# Mutating a nanobody against a flavobacterial monooxygenase

The site considered here, on an antibiotic biosynthesis monooxygenase from Flavobacteriia, mixes nonpolar side chains with charged ones. A binder must cover the former without depriving the latter of water or a polar partner. All structures and binding outcomes described here came from computation rather than experiment.

Target sequence: MTKKATIVEMVLFKINDGISQEKAENQMSELNEFISKQDGFISRKTSVSEDGQFLDLVFWTDLESATIASEKAMENPKTLKAFEVIDERTMTFKHFSIFNEIQE

Starting nanobody (VHH): QVQLVETGGGLVQPGGSLRLSCTASGFSRSFLVYTWYRQAPGKQRELVAVILTAIGLTNYTDSVRGRFTISRDNTKNMVYLQMNSLKPEDTAVYYCNVFGGDSWGQGTQVTVSS

Numbering runs sequentially along each chain, not by an antibody scheme. Mutations are always in the binder, and each step was made on, and compared with, the best design so far. The starting nanobody had no reliably modeled binding position.

## Arg29Asn + Val33Thr

Both CDR1 residues lacked assignable contacts. Once Arg29Asn + Val33Thr was introduced, the predicted interaction weakened. The placement remained uncertain, so contacts could not explain the loss of a charge and a nonpolar methyl group being unfavorable, and the pair was dropped.

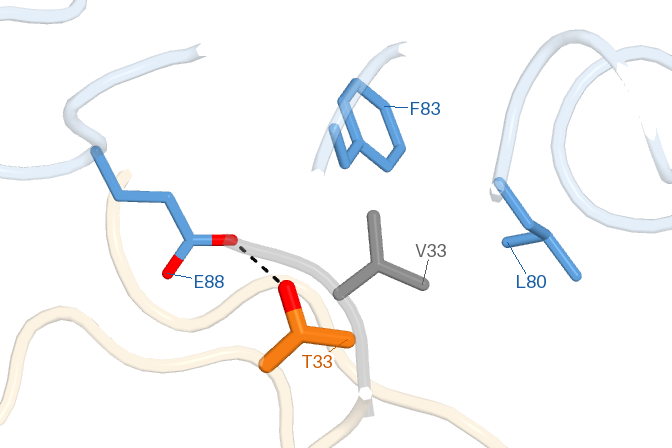
Val33Thr is shown with target Leu80, Phe83 and Glu88, with the old side chain gray, the new one orange and target residues blue. These views use one predicted model apiece and draw its polar contacts as dashes; the text counts only contacts that most of the models share.

## Leu32Ala + Val50Gln

Neither Leu32 in CDR1 nor Val50 in CDR2 had known partners yet. There was reason to expect that Leu32Ala + Val50Gln made binding weaker. No dependable complex emerged, though both discarded mutations removed hydrophobic surface that might have aided docking.

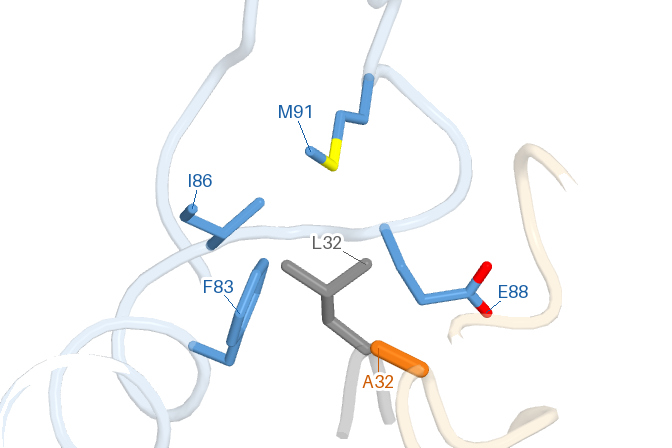
Leu32Ala is shown with target Phe83, Ile86, Glu88 and Met91.

## Val50Met + Ile55Ser

This step replaced two branched CDR2 residues, again without established contacts. The variant was predicted to bind less avidly than the starting design. Its position was also unresolved, leaving the cause unclear, and it was set aside.

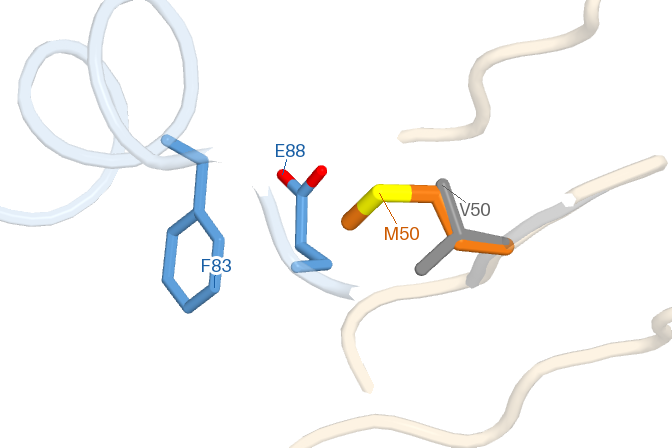
Val50Met is shown with target Phe83 and Glu88, with the old binder overlaid on the new pose.

## Arg29Gln + Phe99Tyr

Arg29 in CDR1 and Phe99 in CDR3 had no defined partners. In the model, Arg29Gln + Phe99Tyr seemed favorable to binding, and both were kept. A credible complex appeared: Gln29 lay against target Asn16 and hydrogen-bonded to the Asp17 backbone, while Tyr99 rested on target Leu80 and Lys81. Either mutation could have helped settle the binder.

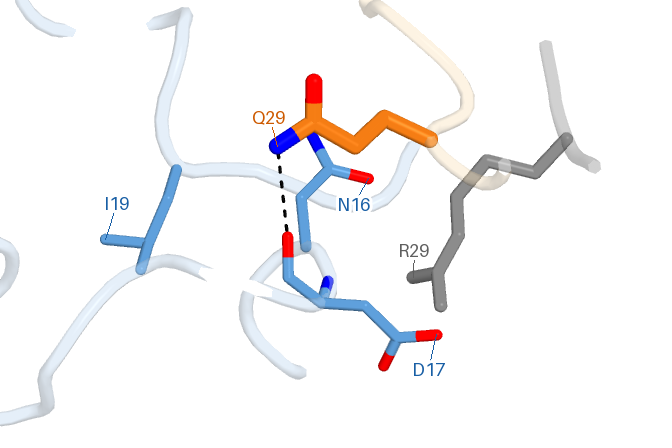
Arg29Gln is shown with target Asn16, Asp17 and Ile19, with the old binder overlaid on the new pose.

## Tyr99Ala

The Tyr99 ring covered helical target residues Leu80 and Lys81. When Tyr99Ala was modeled, the complex was stabilized, and alanine was retained. Ala99 only grazed target Leu80, Lys81 and Glu84, and binder Leu57 lost contact with target Ser70. These contacts did not explain the gain, though a small side chain may have let CDR3 sit more comfortably against the helix.

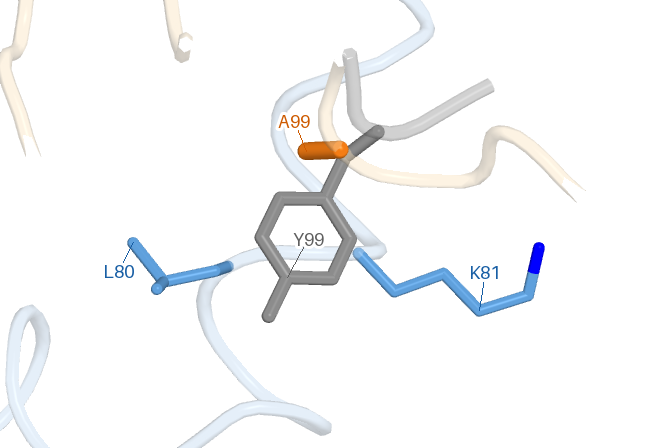
Tyr99Ala is shown with target Leu80 and Lys81.

## Phe31Arg + Leu57Met

Phe31 in CDR1 brushed target Asn16, Ile86 and Glu88, and Leu57 in CDR2 leaned on target Met74. In the presence of Phe31Arg + Leu57Met, predicted binding appeared enhanced, and both were carried forward.

Arg31 made slight contact with target Glu88, while Met57 kept Met74 and also reached Phe93. Binder Gln29 lost its contacts with target Asn16 and Asp17, and binder Ser30 its backbone hydrogen bond to Asn16. Methionine's flexible reach or a positive charge near acidic residues may have outweighed those losses.

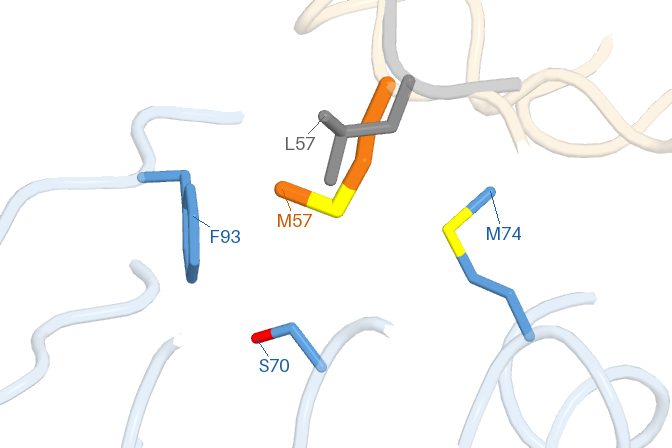
Leu57Met is shown with target Ser70, Met74 and Phe93.

## Ala54Ser + Ile55Arg

In CDR2, Ala54 sat against target Glu88 and Met91, and Ile55 against Phe93. Once Ala54Ser + Ile55Arg was introduced, the predicted interaction weakened sharply. Ser54 scarcely reached its partners, although Arg55 still met Phe93. Binder Met57 lost target Phe93, and binder Ala99 lost its packing on target Glu84. The rejected pair probably made this nonpolar patch too polar.

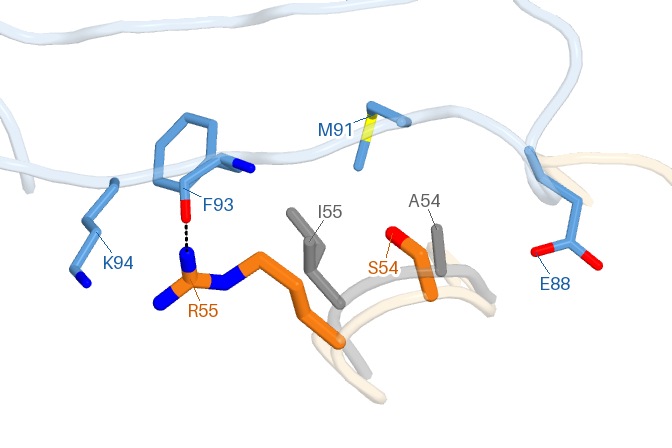
Ala54Ser + Ile55Arg is shown with target Glu88, Met91, Phe93 and Lys94.

## Ala54Val + Asn59Asp

Ala54 contacted target Glu88 and Met91. Asn59, also in CDR2, lay on target Met74 and hydrogen-bonded to Glu75 and the Glu71 backbone. There was reason to expect that Ala54Val + Asn59Asp made binding much weaker. The binder lost its defined placement, and neither mutation was kept. Aspartate would replace a hydrogen-bond donor with a negative charge beside glutamates, and valine may have crowded its site.

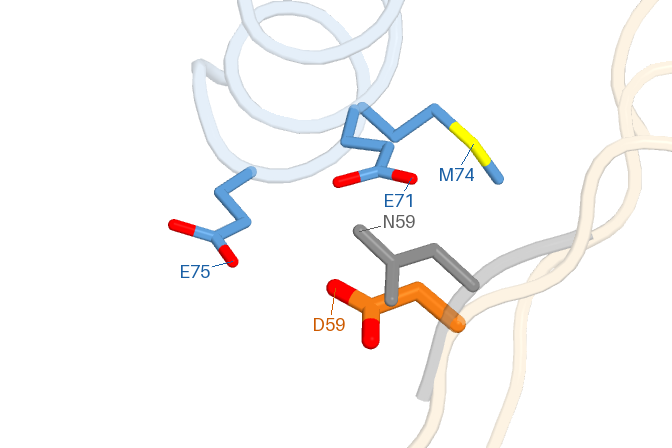
Asn59Asp is shown with target Glu71, Met74 and Glu75.

## Thr53Ile

Thr53 in CDR2 made only glancing contact with Glu88, in a target loop. The Thr53Ile variant was predicted to bind far less avidly than the best design so far and was not adopted. Ile53 packed more fully on Glu88, so the contacts offered no clear explanation.

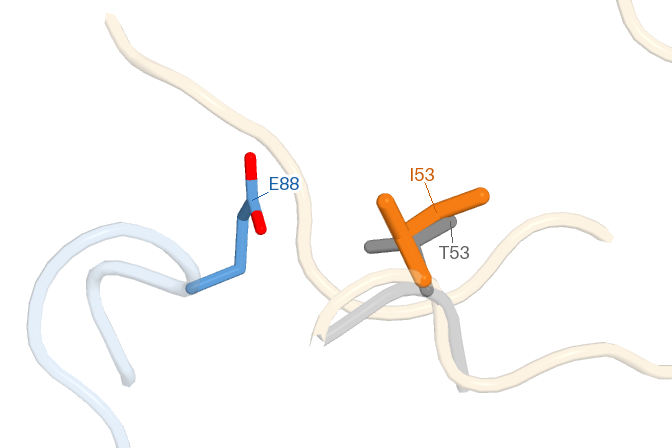
Thr53Ile is shown with target Glu88.

## Val50Leu

Val50 nestled against target Met74 and Leu80. Computationally, Val50Leu seemed strongly unfavorable to binding, and valine stayed. No reliable complex remained. Since leucine is also hydrophobic, its greater length or different branching probably fitted poorly here.

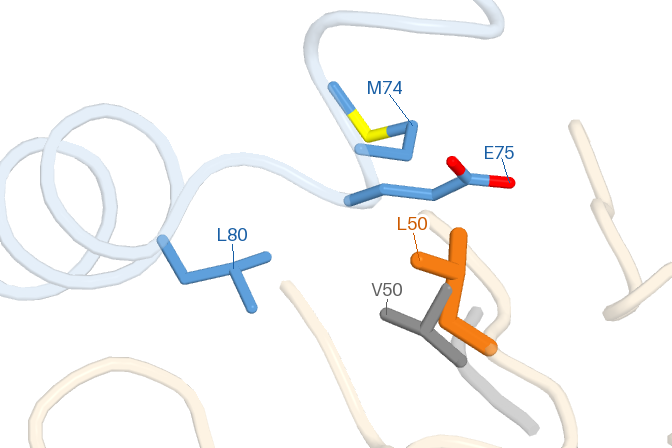
Val50Leu is shown with target Met74, Glu75 and Leu80.

## Leu32Ile + Ile55Leu

Leu32 contacted target Ile86, Glu88 and Met91, and Ile55 contacted Phe93. When Leu32Ile + Ile55Leu was modeled, the complex was greatly destabilized, and the pair was discarded.

Ile32 nevertheless added target Phe83, and Leu55 added Met91. Binder Gln29 regained target Asn16 and Asp17, and the binder's Ala54 backbone hydrogen-bonded to target Glu88. Only binder Met57 lost a partner, target Phe93. Side-chain shape may have mattered more than the extra contacts.

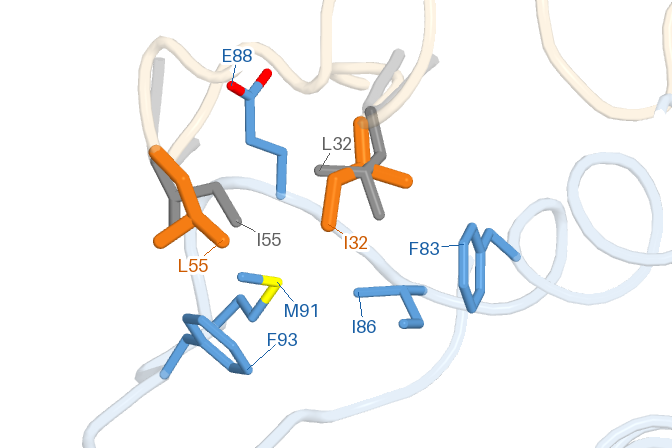
Leu32Ile + Ile55Leu is shown with target Phe83, Ile86, Glu88, Met91 and Phe93.

## Arg31Tyr + Ala54Glu

Arg31 skimmed target Glu88, while Ala54 packed on Glu88 and Met91. In the presence of Arg31Tyr + Ala54Glu, predicted binding appeared severely diminished. The rejected variant had no settled position. Removing a positive charge and adding a negative one near Glu88 plausibly caused repulsion.

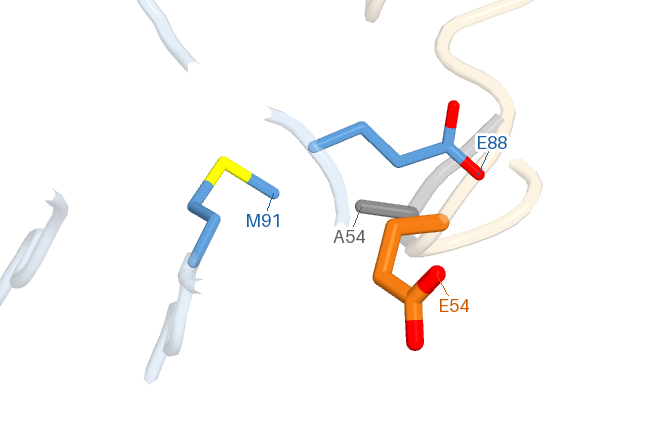
Ala54Glu is shown with target Glu88 and Met91.

## Arg31Gln + Thr58Phe

Arg31 lightly touched target Glu88, as did Thr58 in CDR2 with target Met74. Once Arg31Gln + Thr58Phe was introduced, the predicted interaction weakened, and both were dropped. The new residues made the same marginal contacts, while binder Gln29 recovered target Asn16 and Asp17, and binder Ile55 gained target Met91. Losing arginine's charge may have cost more than these additions supplied.

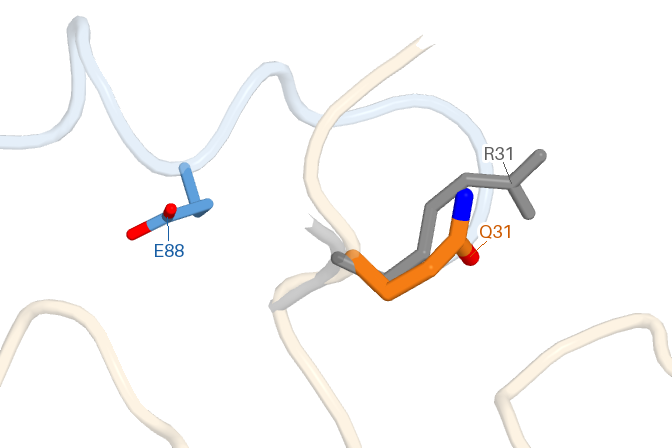
Arg31Gln is shown with target Glu88.

## Val50Trp + Asn59Arg

Val50 lay on target Met74 and Leu80, and Asn59 engaged Glu71, Met74 and Glu75. There was reason to expect that Val50Trp + Asn59Arg made binding far weaker. The binder could no longer be placed with confidence, and the pair was abandoned. Although arginine complements glutamate in charge, one or both side chains were probably too bulky.

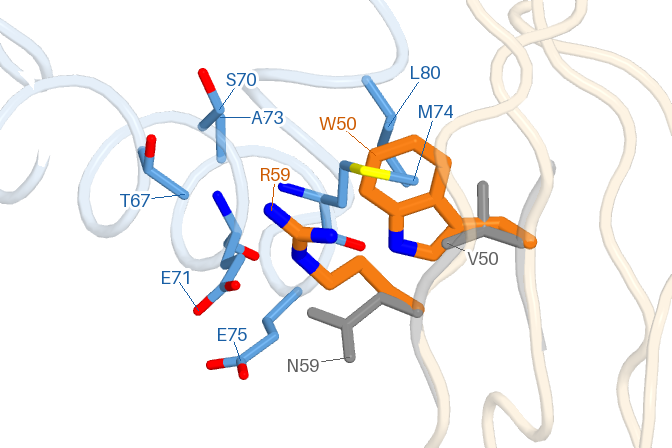
Val50Trp + Asn59Arg is overlaid on the earlier design's pose, with target residues including Glu71, Met74, Glu75 and Leu80.

## Tyr34Arg + Thr53Ile

Tyr34 in CDR1 had no persistent target contact, and Thr53 grazed target Glu88. The variant was predicted to bind more avidly than the best design so far, and both mutations were kept.

Ile53 packed on Glu88, while Arg34 also lacked a steady partner. Binder Arg31 gained packing and a salt bridge with target Glu84, and binder Ser30 exchanged its earlier hydrogen bond to target Glu88 for one between their backbones. Because Thr53Ile alone had fared badly, Arg34 evidently made the difference in this combination, perhaps through charge or by repositioning CDR1. It was not tried alone.

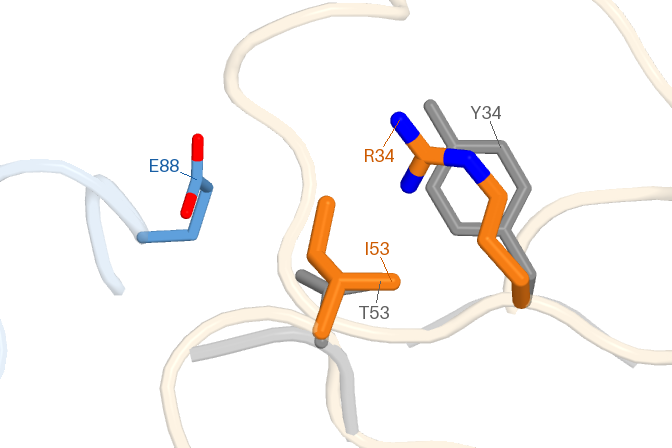
Tyr34Arg + Thr53Ile is shown with target Glu88.

## Leu32Lys

Leu32 packed on target Ile86, Glu88 and Met91, and its backbone hydrogen-bonded to Glu84. In the model, Leu32Lys seemed highly unfavorable to binding, and leucine was retained. The defined complex disappeared, probably because lysine brought a charge into a largely nonpolar site, despite the nearby glutamates.

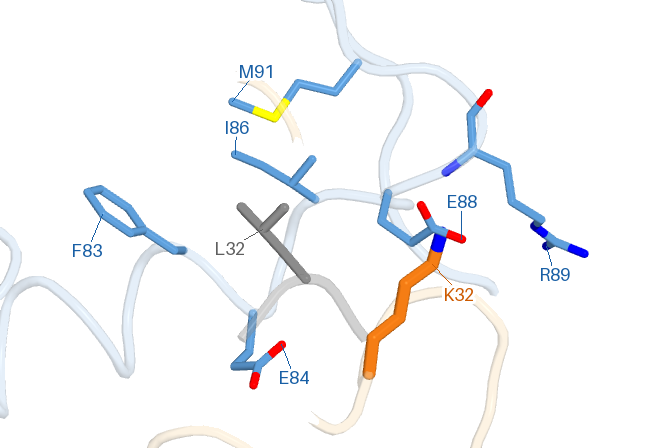
Leu32Lys is overlaid on the earlier design's pose, with target Phe83, Glu84, Ile86, Glu88 and Met91.

## What the target wants from a binder

The best design overall carried Arg29Gln + Phe31Arg + Tyr34Arg + Thr53Ile + Leu57Met + Phe99Ala. It had a confidently modeled interface and was predicted to bind far better than the starting nanobody.

Final sequence: QVQLVETGGGLVQPGGSLRLSCTASGFSQSRLVRTWYRQAPGKQRELVAVILIAIGMTNYTDSVRGRFTISRDNTKNMVYLQMNSLKPEDTAVYYCNVAGGDSWGQGTQVTVSS

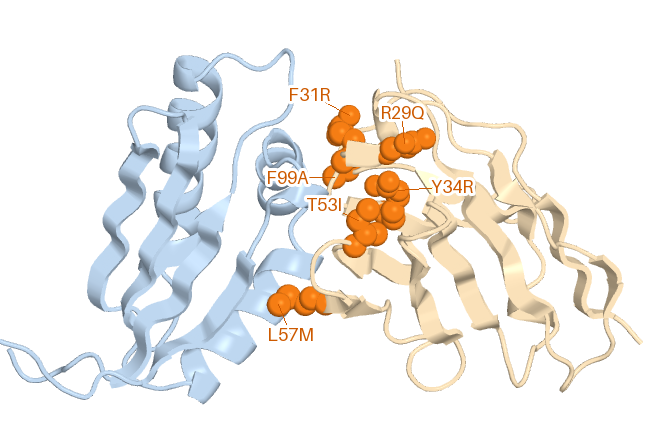
The whole final complex is shown with the target pale blue, the binder pale orange and side chains that differ from the start as orange spheres.

The predictions favored closely fitted nonpolar side chains at the center. Binder Leu32 and Ala54 covered target Met91 and Glu88, Val33 and Val50 met target Leu80, Leu52 met target Met74 and Phe83, and Ile55 and Met57 shared target Phe93. Alanine was preferred to tyrosine at binder position 99.

Around this core, the models favored specific polar partners. Target Glu84 formed a salt bridge with binder Arg31 and accepted backbone hydrogen bonds from binder Leu32, Val33 and Ala99. Binder Ser30 bonded to target Asn16 and Glu88, and the neutral amide of binder Asn59 suited target Glu71 and Glu75.

The predictions argued against enlarging Val50, charging Leu32 or introducing Ile53 without Arg34. On the less direct evidence of paired mutations, they also disfavored replacing Ala54, Ile55 or Asn59, removing the charge of Arg31, and placing acidic side chains beside the target's glutamates.